# Editing a nanobody against a DUF1844 domain

The target is a DUF1844 domain-containing protein from a Myxococcales bacterium.

Target sequence: MTDQSKTKKSEGSSIDFSGFVLSLAQSAAIDLGDAPHKDTGKVERDLPQAKQTIDILHLLRAKTQGNLDGDETRLLDGLLYQLQISFVEAQQLKK

Starting nanobody: QVQLQESGGGLVQPGGSLRLSCAASGTISPFIIMGWYRQAPGKERELVASIIYDAEPGYAESVEGRFTISRDNVKNTLYLQMNSLKPEDTAMYYCRDKSGRSWGQGTQVTVSS

Co-folded model of the target and the binder:
């Protein structure tokens, strides 16, 4: 007799590439002042940290070339484009 | 170039509700980083809420639990549901797509004291 009660759906965080990339983009957006900190609701910029996270996303794009589906590619490219524009804007506010 | 148009502002009593809309004039695919901002007279423009694609939204402390940001990717529209409005929420409200560098005219929200 098979015990069907032991057939349970896997429980735990199952992150896919899009979710991973979004989590990094969210961290960068917070450090750019484009999103509030989740714990405090306050907006605080940290441009060196934002640059580091953006560089990580660039690295991911380079290392995944040829291995992403269309949705993953559009998401990563779109996030990088918008984060780079915001980074330049944030730098120019410090003239 | 995509343009954003805010609407849905108005005059409401304290405790009231409004739903702001932000319609895009063209196709934006994908809507990656968007936010709602507000500017009260004599104050700097401040971030109210933000959303990155399908990630969980972020809220400024002053509106957490009262405001809800959402978007409809089919209609290319960003929303801000504003509940339990207070006089200090009185401001001109703006939406922004981080691919653009200019602000629209905004939509006025006035909460009568």

All structures and outcomes here are computed predictions, untested by experiment. Residues are numbered sequentially along each chain, without an antibody numbering scheme.

The nanobody starts against the target's helices and an adjoining loop. In CDR1, Ile32 and Ile33 rest on target Gln82. In CDR2, Ile52 meets target Gln26, and Tyr53 meets target Leu22 and Leu75. Framework Leu47 and Glu61 lie along the loop, while CDR3 residues Arg96 and Lys98 pair with target Glu89, Lys98 also reaching target Asp34. Each mutant is compared with its parent, the best design so far.

1. Valine in place of Ile33, in CDR1, likely disfavors complex formation. Isoleucine packs against target Gln82 and Leu83, whereas the shorter valine only grazes target Ala29 and Asp34. A new salt bridge from binder Glu56 to target Lys38 apparently fails to compensate, and the parent stays.

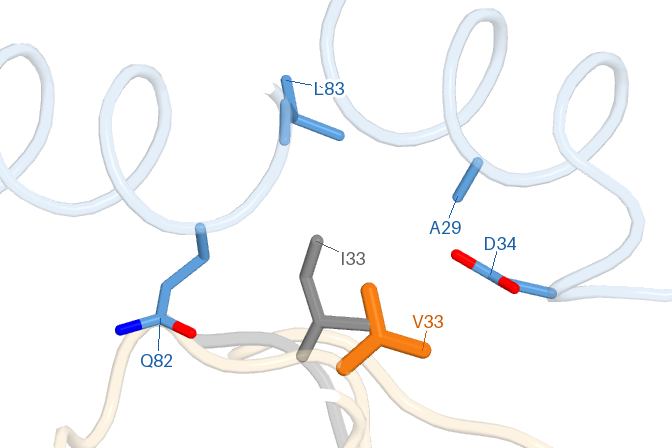
Valine in place of Ile33 near target Ala29, Asp34, Gln82 and Leu83, with the old side chain gray, the new one orange and target residues blue. Dashes in these pictures mark polar contacts in a single prediction; the description keeps to bonds found in a majority of the models.

2. With tyrosine in place of Gly58 (CDR2) and tryptophan in place of Arg96 (CDR3), the binder is predicted to fall far below the parent. No reliable binding pose emerges. A ring may crowd the target loop at Pro36, which glycine just brushes, and tryptophan cannot replace the salt bridge to target Glu89. Either edit could be responsible.

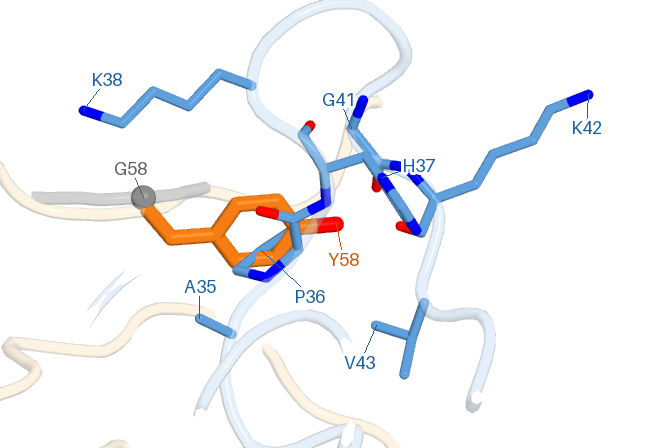
Tyrosine in place of Gly58, laid onto the parent's pose beside target Ala35 to Lys38 and Gly41 to Val43.

3. In the mutant with aspartate in place of Gly58 and proline in place of Ser99 (CDR3), predicted recognition is far poorer. Again the model finds no convincing pose. Aspartate adds charge near target Pro36, while proline constrains a backbone lying close to target Tyr81, Gln82 and Ile85. Their effects cannot be separated.

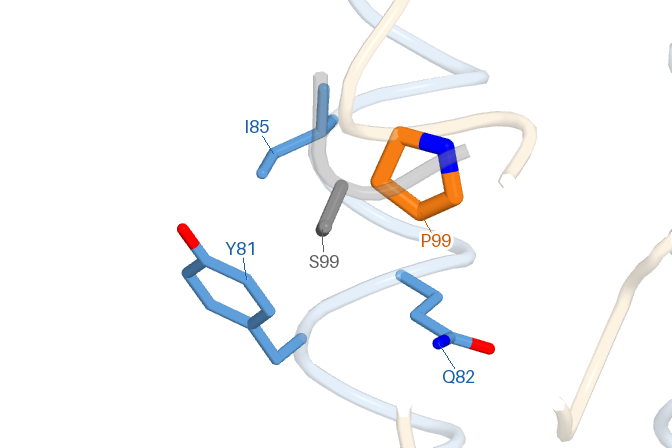
Proline in place of Ser99, with target Tyr81, Gln82 and Ile85.

4. Tyrosine in place of Phe31, in CDR1, is a keeper, predicted to bind better. Neither ring holds a steady target contact, but binder Ile32 now packs against target Leu75, and binder Ile33 against target Leu79. The hydroxyl may act indirectly, by changing how CDR1 settles. This mutant becomes the parent.

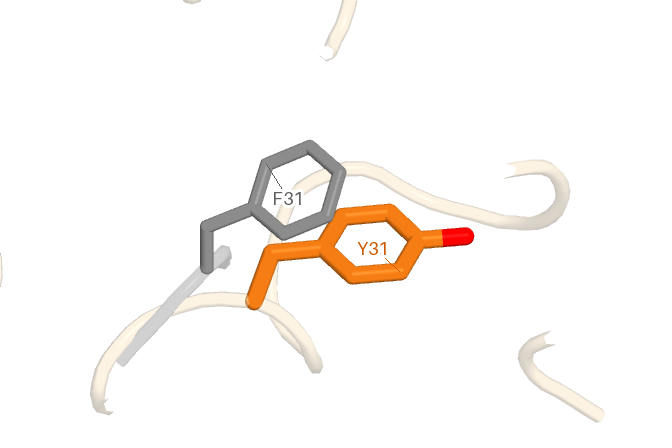
Tyrosine in place of Phe31, with no target residue near enough to draw.

5. With threonine in place of both Pro30 and Ile33, in CDR1, predicted binding falls well short of the parent's. Position 30 gives up a faint touch on target Gln82. Thr33 hydrogen-bonds to that glutamine but loses isoleucine's packing, including on target Leu79 and Leu83, and binder Ile32 leaves the same helix. Lost nonpolar contact plausibly outweighs the added polar bond.

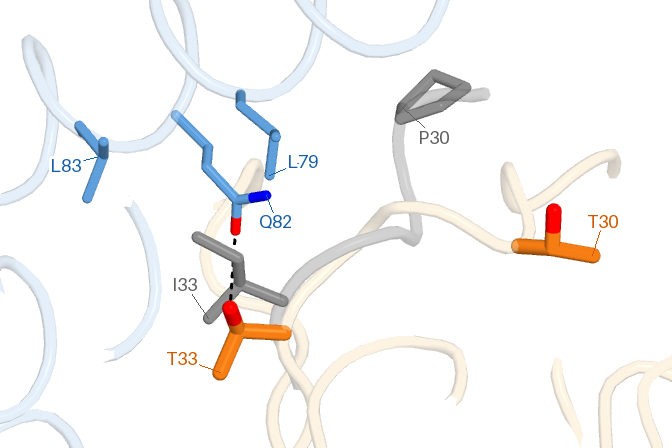
Threonines in place of Pro30 and Ile33, with target Leu79, Gln82 and Leu83.

6. Serine in place of Ile32, together with leucine in place of Ile52, likely favors complex formation. Ser32 trades packing on target Leu75, Gly78 and Leu79 for a hydrogen bond to Gln82, and binder Tyr31 now covers target Arg74, Leu75 and Gly78. Where Ile52 met only target Gln26, leucine also reaches Leu22, Ala25 and Leu79. Its different branching seems to fit between the helices, though neither edit is tested alone. Both are carried forward.

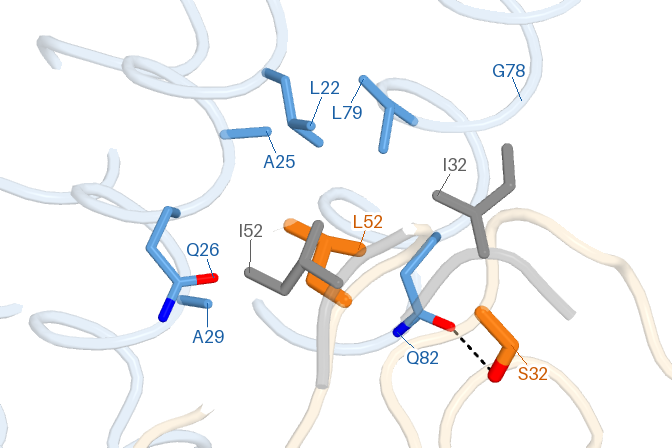
Serine in place of Ile32 and leucine in place of Ile52, among target Leu22, Ala25, Gln26, Ala29, Gly78, Leu79 and Gln82.

7. Carrying asparagine in place of Tyr31, the binder is expected to underperform the parent by a wide margin. Asparagine still meets target Leu75 and Gly78 but misses Arg74, and binder Tyr53 and Ala55 lose contacts too. A small amide probably cannot cover this helical surface as a ring does.

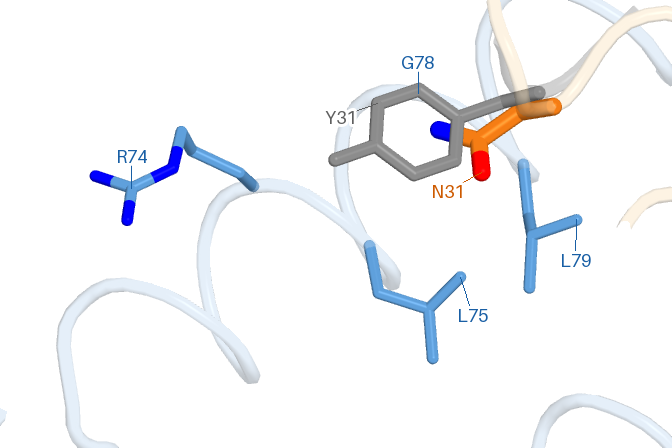
Asparagine in place of Tyr31, with target Arg74, Leu75, Gly78 and Leu79.

8. With leucine in place of Ser32 and asparagine in place of Ser99, modelled recognition is much poorer. Both serines hydrogen-bond to target Gln82, Ser99 through its backbone. Asn99 still bonds to it, but Leu32 merely packs there, and binder Tyr31, Ile33 and Tyr53 each lose a contact. The added bulk may unsettle the neighboring loops.

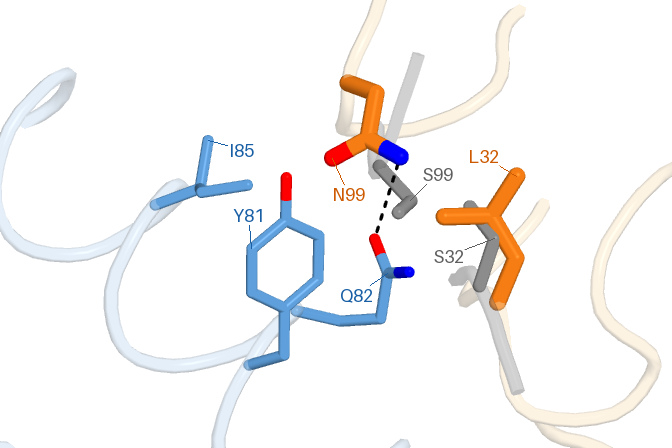
Leucine in place of Ser32 and asparagine in place of Ser99, with target Tyr81, Gln82 and Ile85.

9. The mutant with glutamine in place of Ser32 and phenylalanine in place of Ser50 (CDR2) is dropped, as it is predicted to bind far worse. Its placement on the target is uncertain. The parent's serines sit against target Gln82 and Ala35, respectively, and either site may lack room for its replacement.

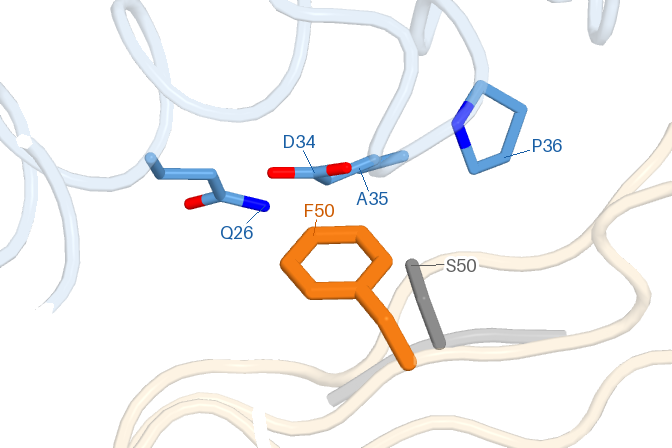
Phenylalanine in place of Ser50, with target Gln26, Asp34, Ala35 and Pro36.

10. With lysine in place of Ser50 and glycine in place of Ala55, both in CDR2, computed binding trails the parent's badly. No dependable pose is found. Lysine brings length and charge to the spot beside target Ala35, while glycine removes the methyl that touches target Leu22. Crowding at position 50 is plausible but not isolated.

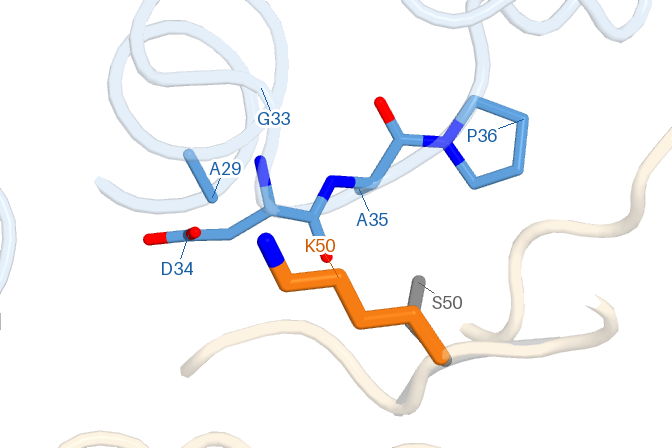
Lysine in place of Ser50, laid onto the parent's pose near target Ala29, Gly33, Asp34, Ala35 and Pro36.

11. Leucine in place of Ala55, with glutamine in place of Arg96, likely leaves complex formation about unchanged. Leu55 keeps target Leu22 and adds Gln26, while Gln96 forfeits the salt bridge to target Glu89. Gains and losses may cancel, but that bridge appears dispensable here. The parent stays.

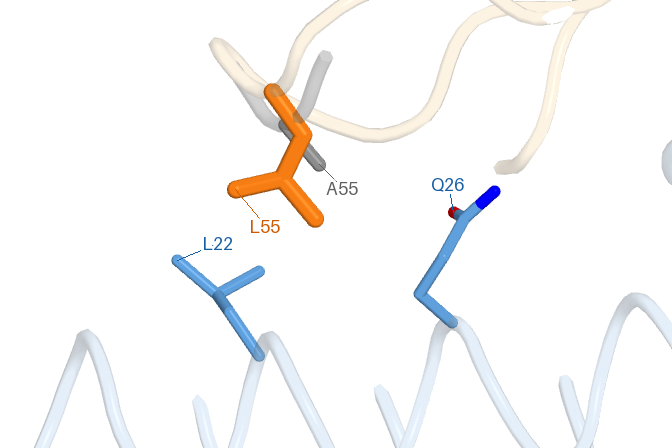
Leucine in place of Ala55, with target Leu22 and Gln26.

12. A binder carrying phenylalanine in place of Tyr31 and glutamate in place of Lys98 is predicted to underperform the parent. Phenylalanine keeps the ring's contacts and adds target Leu79. Glu98 loses the salt bridges to target Asp34 and Glu89 and puts negative charge beside Asp34. Repulsion is a reasonable suspect, but the missing hydroxyl may also matter, and both backbone hydrogen bonds to target Gln82 disappear.

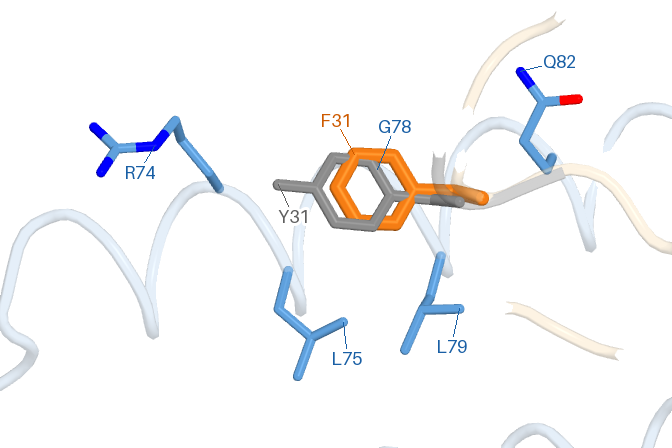
Phenylalanine in place of Tyr31, with target Arg74, Leu75, Gly78, Leu79 and Gln82.

13. With tryptophan in place of Tyr53, predicted recognition is poorer. The larger ring keeps target Leu22 but loses Leu75. Binder Leu52 and Ala55 also slip off Leu22, and binder Ile33 loses its backbone bond to target Gln82, suggesting that the bulk displaces its neighbors.

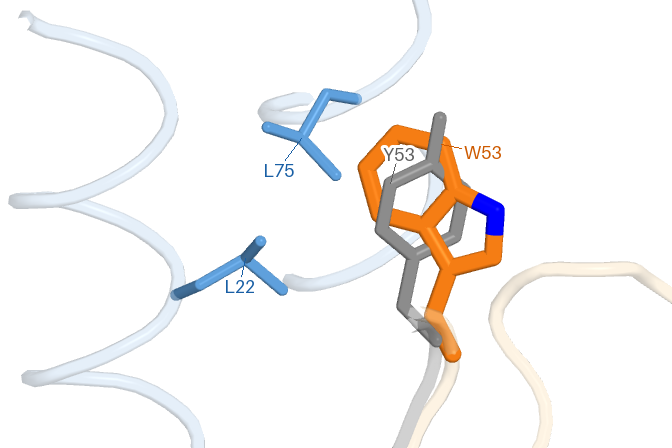
Tryptophan in place of Tyr53, with target Leu22 and Leu75.

14. Valine in place of Ile33, now with glycine in place of Lys98, brings no real gain or loss in predicted binding. Val33 retains only target Asp34, giving up Ala29 and Gln82. Gly98 exchanges two salt bridges for a backbone hydrogen bond to target Ser86. New packing by binder Ser29, Tyr31 and Ser32 may compensate, so valine's cost seems to depend on context. The parent is retained.

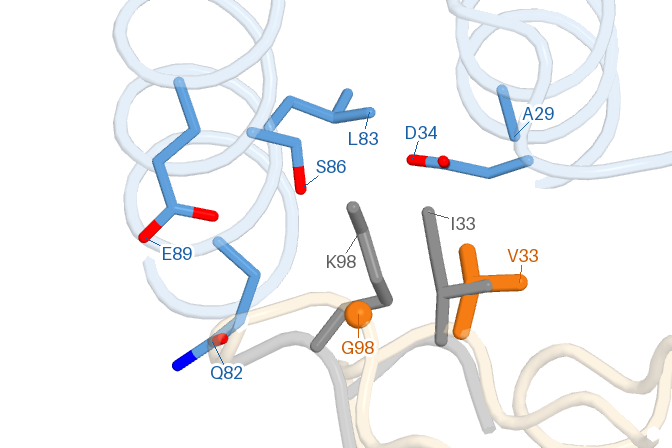
Valine in place of Ile33 and glycine in place of Lys98, with target Ala29, Asp34, Gln82, Leu83, Ser86 and Glu89.

15. With threonine in place of Tyr53 and tyrosine in place of Arg101 (CDR3), predicted binding surpasses the parent's. Thr53 keeps target Leu22 without Leu75, and Tyr101 packs on target Ile85 as arginine did. Binder Glu56 gains target Gln26, though Ser32 loses its hydrogen bond. A ring may suit nonpolar Ile85, or a smaller residue 53 may let CDR2 settle. Both edits enter the new parent.

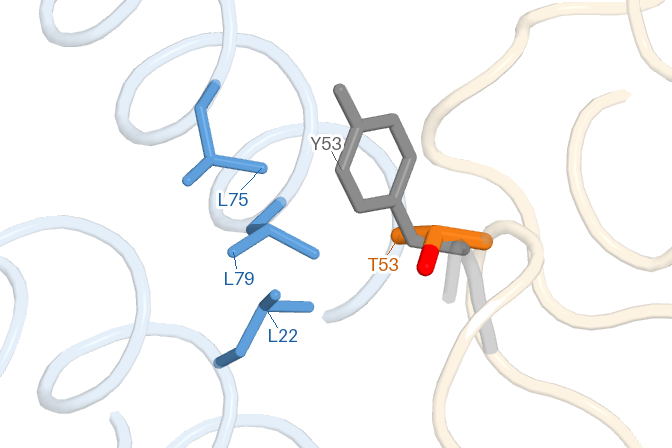
Threonine in place of Tyr53, with target Leu22, Leu75 and Leu79.

16. Methionine in place of Leu52 likely disfavors complex formation strongly. It keeps target Ala25, Gln26 and Leu79 but misses Leu22, and binder Glu56 lets go of Gln26. Since both side chains are nonpolar, leucine's particular shape probably matters.

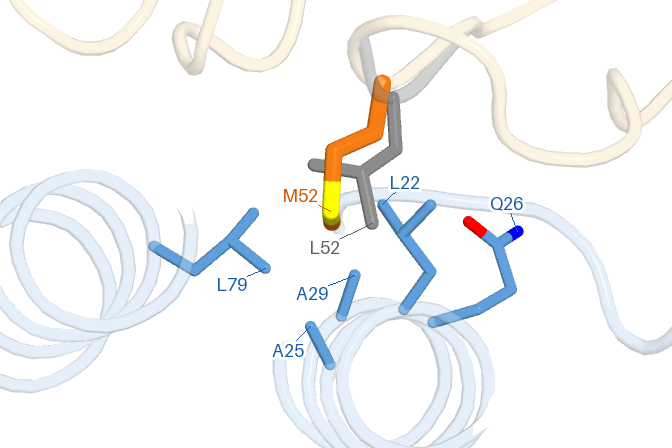
Methionine in place of Leu52, with target Leu22, Ala25, Gln26, Ala29 and Leu79.

17. Carrying asparagine in place of Leu52, the binder is expected to fall far behind the parent. One hydrogen bond to target Gln26 replaces leucine's packing, the pose shifts, and binder Ile33 loses target Gln82. A polar amide seems ill suited to this largely nonpolar site despite its similar size.

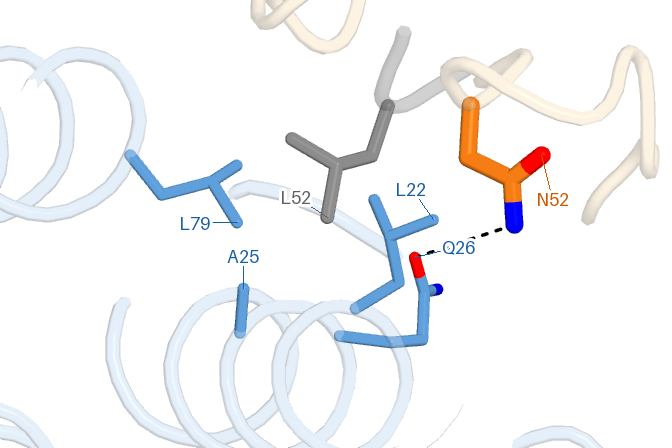
Asparagine in place of Leu52, with target Leu22, Ala25, Gln26 and Leu79.

18. With serine in place of Glu56, in CDR2, predicted recognition is much poorer. Glutamate packs along target Gln26 and forms a salt bridge with target Lys38, whereas serine scarcely reaches Gln26. Both length and charge probably contribute.

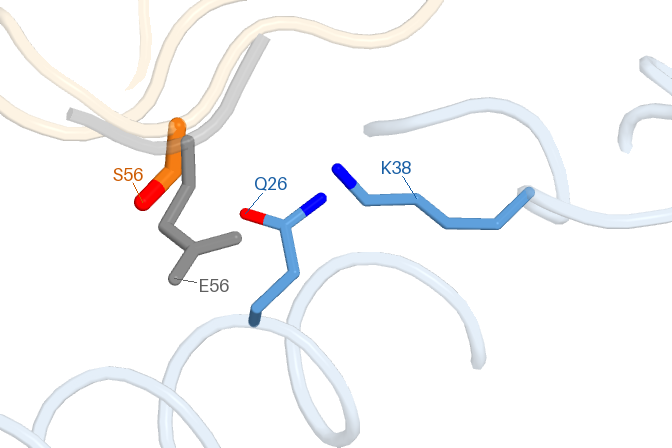
Serine in place of Glu56, with target Gln26 and Lys38.

The best design is mutant 15, which carries Tyr31, Ser32, Leu52, Thr53 and Tyr101. Its interface is modelled with confidence, and it is predicted to bind far better than the starting nanobody.

Final sequence: QVQLQESGGGLVQPGGSLRLSCAASGTISPYSIMGWYRQAPGKERELVASILTDAEPGYAESVEGRFTISRDNVKNTLYLQMNSLKPEDTAMYYCRDKSGYSWGQGTQVTVSS

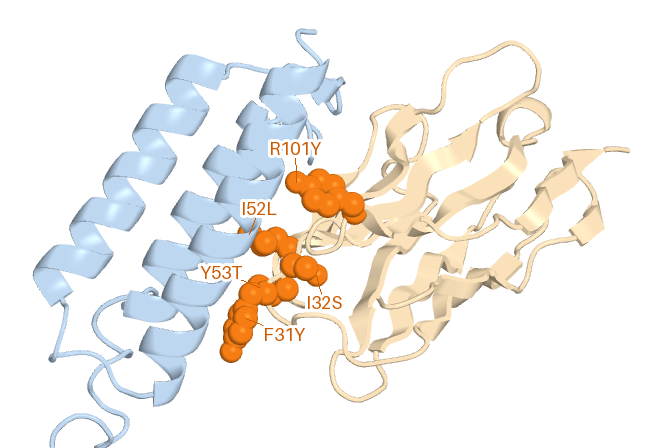
The final complex, with the target pale blue, the binder pale orange and side chains that differ from the start as orange spheres.

Against this target, the predictions favor leucine at binder position 52, nested among target Leu22, Ala25, Gln26 and Leu79, and tyrosine at 31, lying over target Arg74, Leu75 and Gly78. They favor glutamate at 56, reaching target Gln26 and Lys38, and generally isoleucine at 33, against target Asp34 and Gln82. Serine at 32, threonine at 53 and tyrosine at 101 are supported only as parts of paired edits. Binder Leu47 and Glu61 hold the target's loop but are never varied. The salt bridges from binder Arg96 and Lys98 appear replaceable when other contacts compensate.

The predictions argue against asparagine at binder position 31 or 52, methionine at 52, tryptophan at 53 and serine at 56. Less certainly, because the edits come in pairs, they discourage larger residues at 50 and 58, beside the target's loop, and negative charge at 98, next to target Asp34.